The starting design is a 78-residue minibinder that rests mainly on its third and fourth helices against a DUF2939 domain-containing protein from a Chthoniobacterales bacterium. All structures and outcomes here are computed, and none has been tested by experiment.

Target sequence: MNRGSDGVSALPSTFKISFYAGTLLAAILGLWLAQLWQADKQVRLHTEHFLAQIAERDWSGAGDFIAAEYQDDWGHDRKEVLNRLHLVLRFFTSLTITPAHPQVSANAPAGWWSAKVQIAGEGSEFTREIVDRVNGVTEPFVLHWQRQSWRPWDWKLIRVSNPGLKIPERGF

Starting design: SGEILRVPTRILGGVDDSISDEELERRIRRIIRIHRRRAGSGLEAQMVLLDAFFAYLRTVPSARLRERMIRIILRLVV

Computed backbone of the complex, before any changes:
């Protein structure tokens, strides 16, 4: 009767299989949870740096945050949104962008940043009209971010929305 | 070119506060169309267009008329 040999072989094999399955499940759950934490922080950080680049009027730097497939609710692609920001904000000699109570959420690879936005700056009568128009928007801006690869830092802006803001689809 | 910079003066010259918003917009649209034909619609052309508008606006004494023009220009160009 080979009970001892069978028992030892069966027990170590069963334990190994259960151990590897449990370890793999824990690793998958741990990676999934860590990805969620990093996603919230990444969306917040990317938005903060993106807005800082816009406030500096650094269009190359701001453009690095925008996905090639970017499309907003006003029909603008990446080139068009950068051109319109450049066209308008070049008149500012100083610009400050202040989000009010920003809310961040993420379900990787997607993420959202939402806030009402106030701007301040120096310039001309044109810049005063821009400031009044932006600060008069009552609905929050929503920045839609998407992770572009397996890399946790590889996020790009894919869409901006604001239901209370109407922008003509073309310059006319 | 300097000729493009004078298009707003040619088309808006002599306008006062009595002009209707509809006629003011028609004249601003005409300036934009002329500029688009001569300089195109790319970013550089749009920048020159806004520069030309603001050069003219500095000559307009009425603050109310300047505000009306700025709002129309912002809506049509931006």
């Amino acid at each position: 009767m080979n009970r001892g040999s069978d028992g030892v072989s069966a027990l170590p094999s069963t334990f190994k299989i259960s151990f590897y399955a449990g370890t793999l499940l824990a690793a998958i759950l741990g990676l999934w949870l860590a990805q969620l934490w990093q996603a919230d922080k990444q969306v917040r950080l990317h938005t903060e740096h993106f807005l800082a680049q816009i406030a500096e009027r650094d269009w190359s730097g701001a453009g690095d945050f925008i996905a090639a497939e970017y499309q907003d609710d006003w029909g603008h692609d990446r080139k068009e949104v950068l051109n319109r920001l450049h066209l308008v904000l070049r008149f500012f000699t100083s610009l400050t962008i202040t989000p009010a109570h920003p809310q961040v959420s993420a379900n990787a690879p997607a993420g959202w940043w939402s806030a009402k936005v106030q701007i301040a700056g120096e310039g001309s009568e044109f810049t005063r009209e821009i400031v009044d128009r932006v600060n008069g928007v009552t609905e929050p801006f929503v920045l839609h971010w998407q992770r572009q690869s397996w890399r946790p830092w590889d996020w790009k802006l894919i869409r901006v929305s604001n239901p209370g803001l109407k922008i003509p689809e073309r310059g006319f | 070119s300097g000729e493009i910079l004078r298009v707003p003066t040619r088309i808006l010259g002599g306008v006062d506060d009595s002009i209707s918003d509809e006629e003011l917009e028609r004249r601003i649209r005409r300036i934009i169309r002329i500029h688009r034909r001569r300089a195109g619609s790319g970013l550089e052309a749009q920048m020159v267009l806004l520069d030309a508008f603001f050069a003219y606006l500095r000559t307009v004494p009425s603050a109310r008329l300047r505000e009306r023009m700025i709002r129309i220009i912002l809506r049509l160009v931006v």

Helix 3 lies along the target's Leu87, Arg90 and Phe91, helix 4 covers Glu125, Phe126 and Glu129, and helix 2 reaches Phe172 in a target loop. Below, residues numbered up to 78 are the binder's, and higher numbers are the target's. Each mutant is compared with the working design, the best so far.

## Mutant 1: positions 29 and 70

Arginine 29, which touches Phe172, changes to valine, and isoleucine 70, which rests on Glu125, Phe126 and Glu129, to serine. Predicted binding is about the same, so the working design stays. Val29 loses contact and Ser70 reaches only Phe126, but the binder's Leu50 and Leu57 now meet that ring, perhaps compensating.

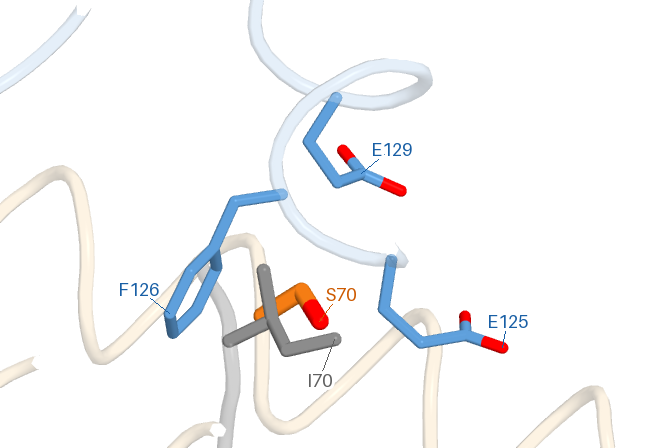
Isoleucine 70 to serine beside Glu125, Phe126 and Glu129, with the old side chain gray, the new one orange and target residues blue. Only one of the repeated predictions is pictured each time, with dashes for its possible hydrogen bonds; a bond that most other predictions lack is treated as absent in the text.

## Mutant 2: positions 29 and 47

Arginine 29 to asparagine comes with methionine 47 to phenylalanine; the methionine lies against Arg90. The pair is expected to hurt and is dropped. Phe47 spreads over His86, Leu87 and Arg90, but Asn29 and Ile32 lose Phe172, and Phe54 loses Phe126. The bulky ring may shift the binder's seating.

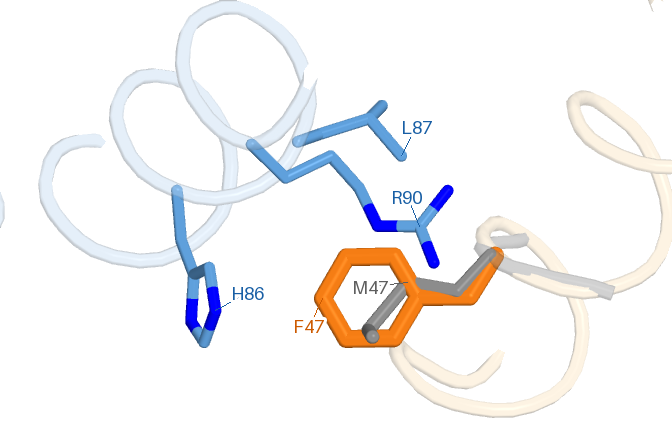
Methionine 47 to phenylalanine, with His86, Leu87 and Arg90.

## Mutant 3: positions 36 and 51

This mutant changes arginine 36, which grazes Phe172, to phenylalanine, and aspartate 51, salt-bridged to Arg90, to glutamine. It is predicted to weaken binding and is set aside. Phe36 settles on Phe172 while Ile32 loses it. Neutral Gln51 only brushes Arg90, making the missing charge pair a plausible cause.

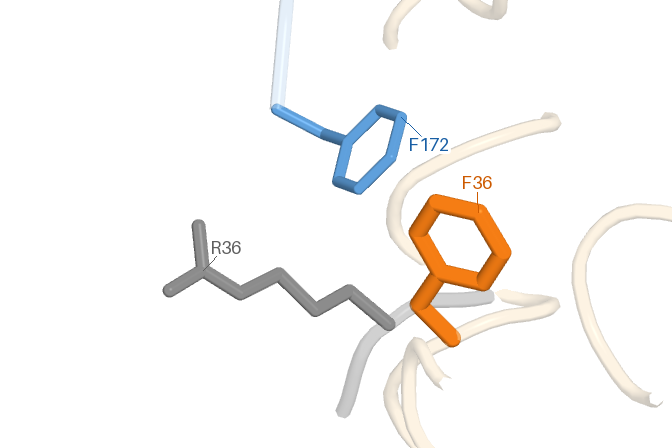
Arginine 36 to phenylalanine, next to Phe172.

## Mutant 4: positions 32 and 70

Isoleucine 32, on Phe172, goes to valine, and isoleucine 70, between the target's glutamates, to glutamate. Together they are expected to hurt badly, and no reliable complex emerges. An acid at 70 would probably be repelled by Glu125 and Glu129.

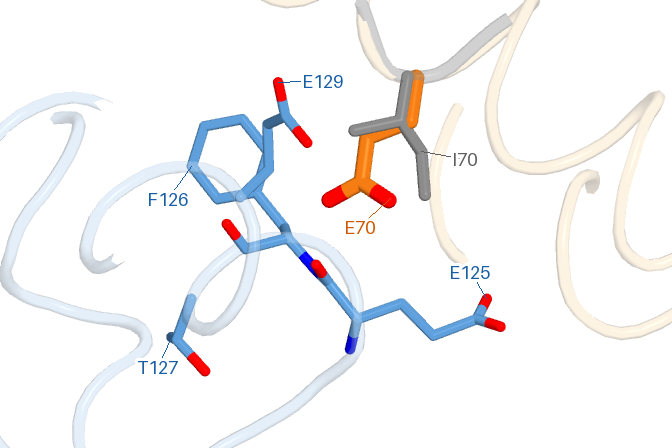
Isoleucine 70 to glutamate, overlaid on the earlier pose, with Glu125, Phe126, Thr127 and Glu129.

## Mutant 5: positions 50, 70 and 74

The mutations are leucine 50 to glycine, isoleucine 70 to histidine and leucine 74 to threonine. Leu50 covers Leu87 and Phe91, while the other two share Phe126 and Glu129. Binding is predicted to weaken sharply, leaving the placement uncertain. Much nonpolar surface disappears at once, and glycine may also loosen helix 3.

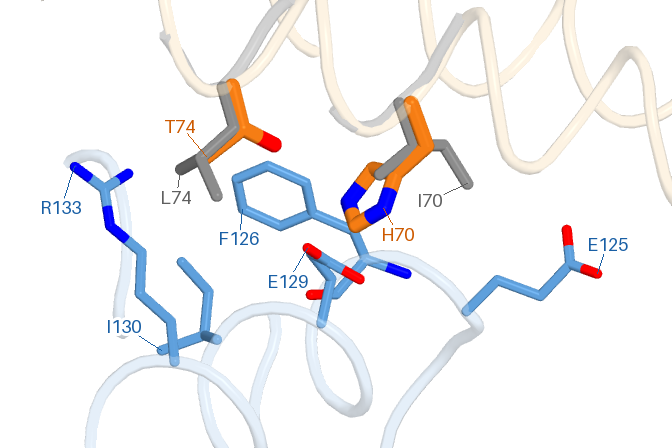
Isoleucine 70 to histidine and leucine 74 to threonine, overlaid on the earlier pose near Phe126, Glu129, Ile130 and Arg133.

## Mutant 6: positions 54 and 66

Phenylalanine 54, spanning Phe91 and Phe126, changes to leucine, as does arginine 66, which pairs with Glu125. This is expected to hurt greatly. The model cannot place the binder with confidence, so contacts cannot show which mutation matters.

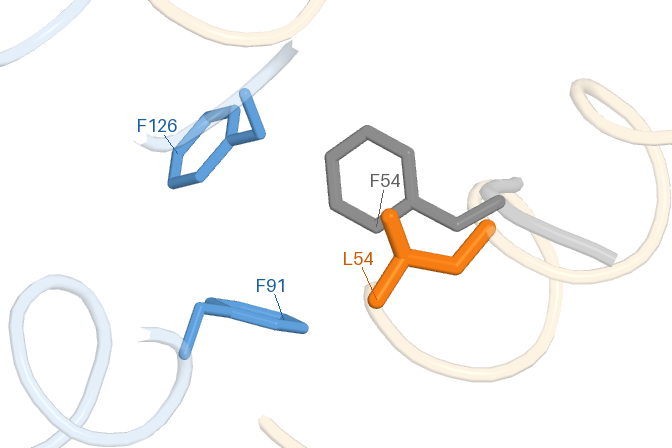
Phenylalanine 54 to leucine, overlaid on the earlier pose, with Phe91 and Phe126.

## Mutant 7: positions 13, 32 and 54

Glycine 13 to alanine, in a loop off the interface, joins isoleucine 32 to valine at Phe172 and phenylalanine 54 to tyrosine at Phe91 and Phe126. Little change in binding is expected, and the working design stands. Tyr54 trades Phe91 for Ser124. Val32 still touches Phe172, which points to Glu70 as the likelier problem in mutant 4.

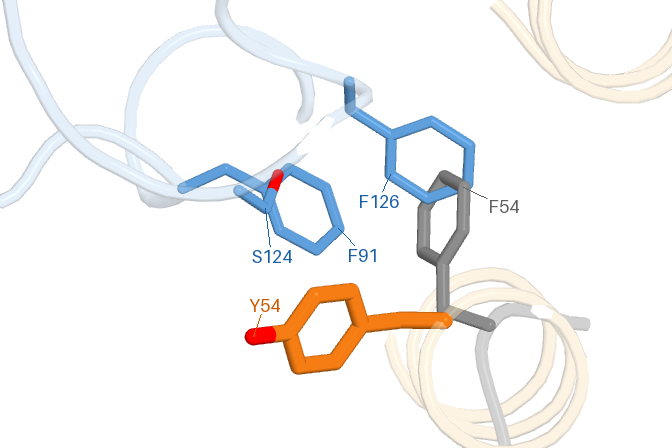
Phenylalanine 54 to tyrosine, among Phe91, Ser124 and Phe126.

## Mutant 8: positions 29 and 46

Arginine 29, at Phe172, changes to phenylalanine, and glutamine 46, lying on Leu87, to alanine. The prediction is much weaker binding, with no trustworthy arrangement. Alanine may leave Leu87 uncovered, though the new ring could also be responsible.

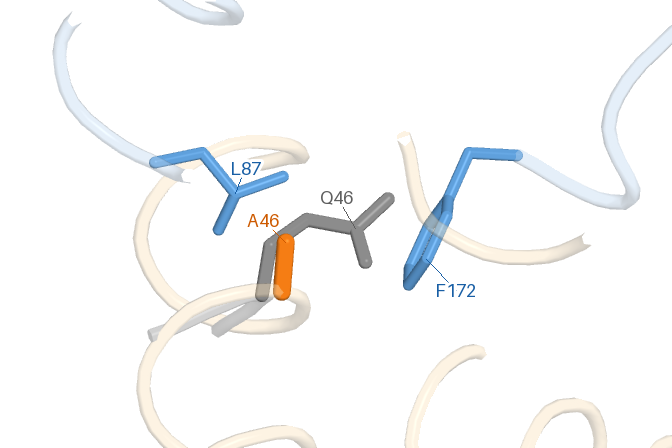
Glutamine 46 to alanine, with Leu87 and Phe172.

## Mutant 9: positions 76 and 78

Leucine 76, which skims Gly171 and Phe172, goes to threonine, and valine 78 to tyrosine. The valine touches Val88 and hydrogen-bonds to Arg84 through its backbone. These mutations are expected to hurt severely, and docking becomes uncertain. Tyrosine may be too large here, or threonine may unsettle the end of helix 4.

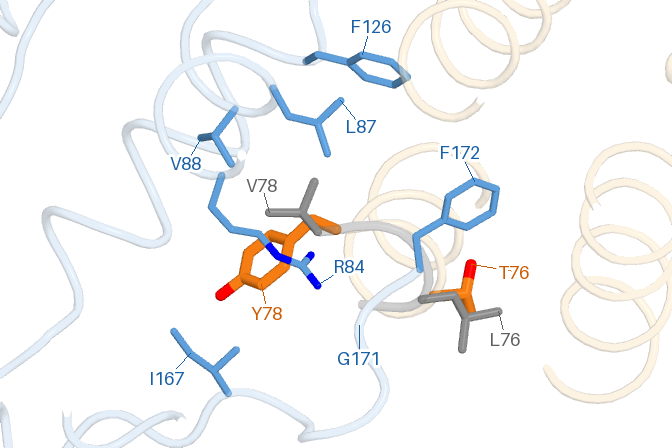
Valine 78 to tyrosine and leucine 76 to threonine, near Arg84, Val88, Gly171 and Phe172.

## Mutant 10: positions 43, 47 and 54

Leucine 43, on Asn83, His86 and Leu87, changes to isoleucine; methionine 47, on Arg90, to glutamate; and phenylalanine 54, on Phe91 and Phe126, to valine. The trio is predicted to strengthen binding and becomes the working design.

Ile43 keeps the same neighbors, while Glu47 hydrogen-bonds to His86 and lies against the oppositely charged Arg90. Val54 retains both rings and adds Ser124, and Leu50 and Leu57 now reach Phe126. These gains seem to outweigh the lost salt bridges of Arg66 and Arg71, though no single mutation can be credited.

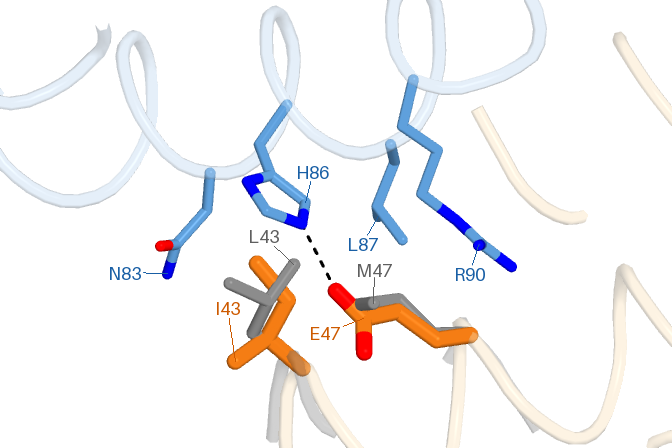
Leucine 43 to isoleucine and methionine 47 to glutamate, with Asn83, His86, Leu87 and Arg90.

## Mutant 11: positions 43, 46 and 54

Isoleucine 43 changes to aspartate, glutamine 46 to glutamate and valine 54 to glutamate. Among them, the old residues cover Asn83, His86, Leu87, Phe172, Phe91, Ser124 and Phe126. Predicted binding holds level, and none is kept. Asp43 hydrogen-bonds to Asn83, Glu46 pairs with Arg170 and Glu54 bonds to Ser124, possibly offsetting lost nonpolar packing.

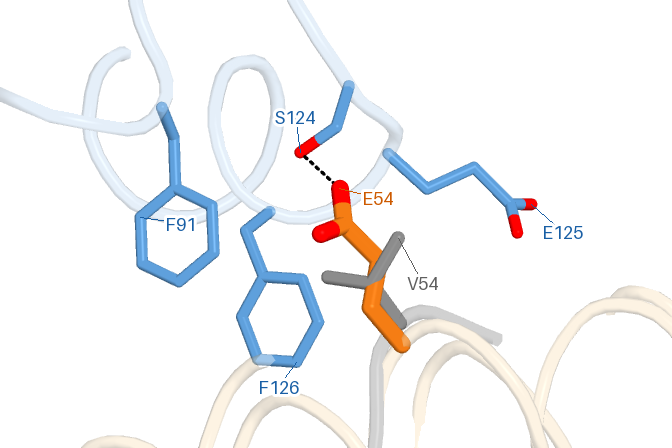
Valine 54 to glutamate, with Phe91, Ser124, Glu125 and Phe126.

## Mutant 12: positions 51 and 70

Aspartate 51, the partner of Arg90, goes to valine, and isoleucine 70, over Phe126, to asparagine. A large weakening is predicted, without a dependable binding mode. Removing a salt bridge and a nonpolar contact together probably undermines both main helices' hold.

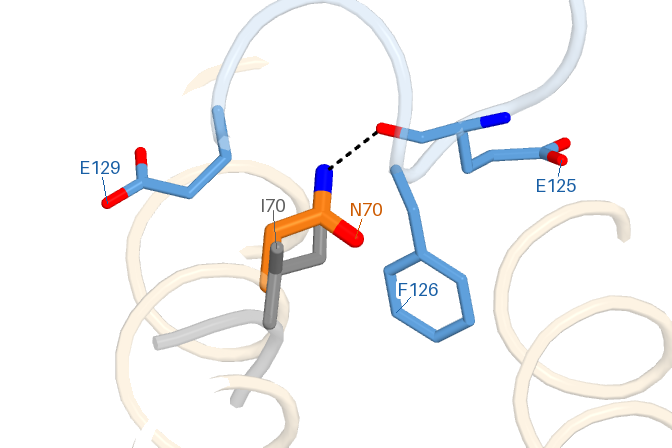
Isoleucine 70 to asparagine, with Glu125, Phe126 and Glu129.

## Mutant 13: positions 43 and 75

Isoleucine 43, on Asn83, His86 and Leu87, changes to histidine. Arginine 75, loosely near Arg133 and the loop around Pro168, changes to lysine. The pair is expected to make little difference and is not adopted. His43 touches Asn83 and Leu87 and hydrogen-bonds to His86, apparently an even exchange, while Lys75 only grazes Arg133.

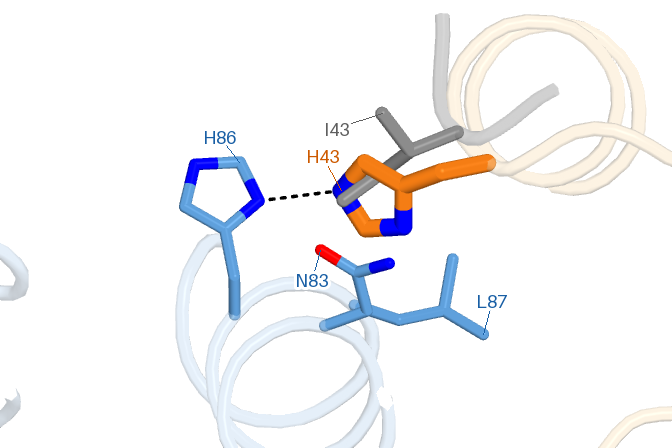
Isoleucine 43 to histidine, with Asn83, His86 and Leu87.

## Mutant 14: positions 43 and 67

Isoleucine 43 to histidine, at the same site, now accompanies glutamate 67 to arginine; Glu67 has no lasting target contact. This combination is expected to help, and both mutations enter the working design.

His43 rests on Asn83 and Leu87. Arg67 only brushes Glu129, but Arg66 and Arg71 regain their salt bridges to Glu125 and Glu129. Since His43 brought no gain in mutant 13, the charge reversal facing this acidic patch is the likelier contributor.

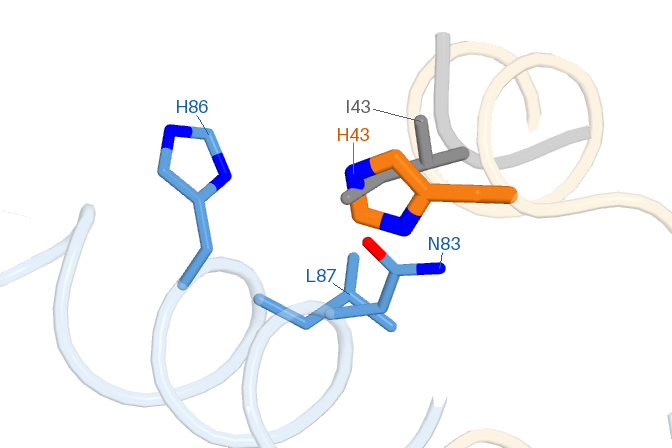
Isoleucine 43 to histidine in this mutant, beside Asn83, His86 and Leu87.

## Mutant 15: positions 51 and 70

Aspartate 51 to glutamine, at the bridge to Arg90, is paired with isoleucine 70 to arginine, over Glu125, Phe126 and Glu129. Binding is predicted to weaken greatly, and the mutant is discarded. Arg70 pairs with Glu125, but Arg66 loses that partner, so the bridge merely changes hands. Gln51 again barely reaches Arg90, probably an uncompensated loss.

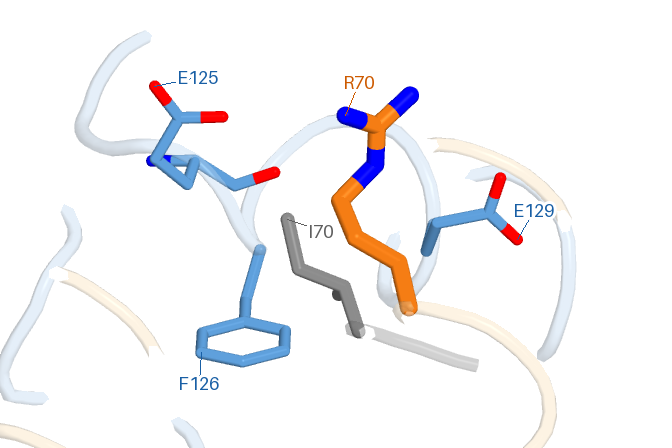
Isoleucine 70 to arginine, with Glu125, Phe126 and Glu129.

## Mutant 16: positions 57 and 75

Leucine 57, on Phe126, changes to valine, and arginine 75, just touching Arg133, to lysine. The two are expected to help and are carried forward. Val57 keeps Phe126, Lys75 now lies against Pro168, and Arg36 gains Phe172. The shorter side chains may allow closer seating, although Lys75 brought no gain in mutant 13.

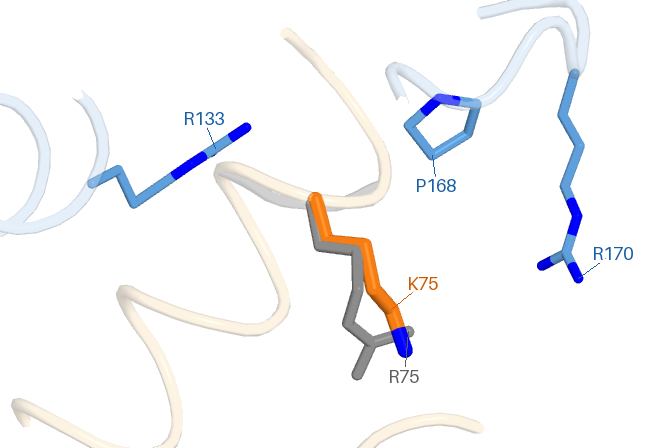
Arginine 75 to lysine, with Arg133, Pro168 and Arg170.

## What the predictions favor

Mutant 16 is the best design overall, with a confidently modelled interface and far stronger predicted binding than the start. It carries His43, Glu47, Val54, Val57, Arg67 and Lys75.

Final design: SGEILRVPTRILGGVDDSISDEELERRIRRIIRIHRRRAGSGHEAQEVLLDAFVAYVRTVPSARLRRRMIRIILKLVV

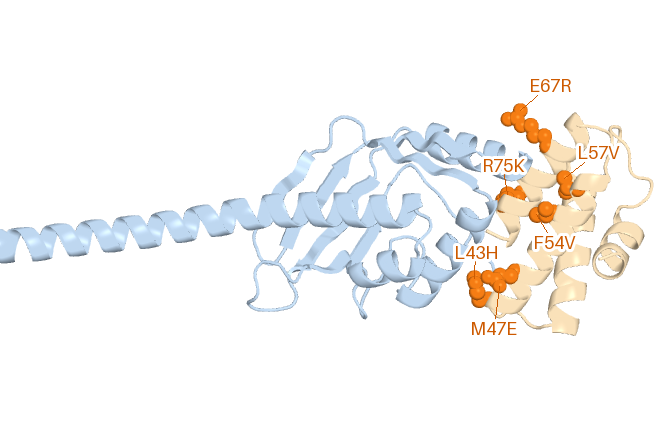
The final complex, with the target pale blue, the binder pale orange and side chains that differ from the start as orange spheres.

The predictions favor a nonpolar center over the target's Leu87, Phe91 and Phe126, supplied by Leu50, Val54, Val57, Ile70, Ile73 and Leu74. Medium-sized aliphatic side chains serve well, and position 54 needs no ring. Ile32, Arg36, Gln46 and Leu49 cover Phe172, while Val78 meets Val88.

Around that center, they favor complementary charge: Asp51 against Arg90, and arginines at 66 and 67 against Glu125 and Glu129. Position 43 accepts varied side chains.

Above all, they argue against removing the acid at 51 or putting charged or larger polar residues at 70, since every such mutant fares worse. Stripping down positions 46, 50 or 74, or adding rings at 47 or 78, also looks risky, although each of these mutations is tested only alongside others.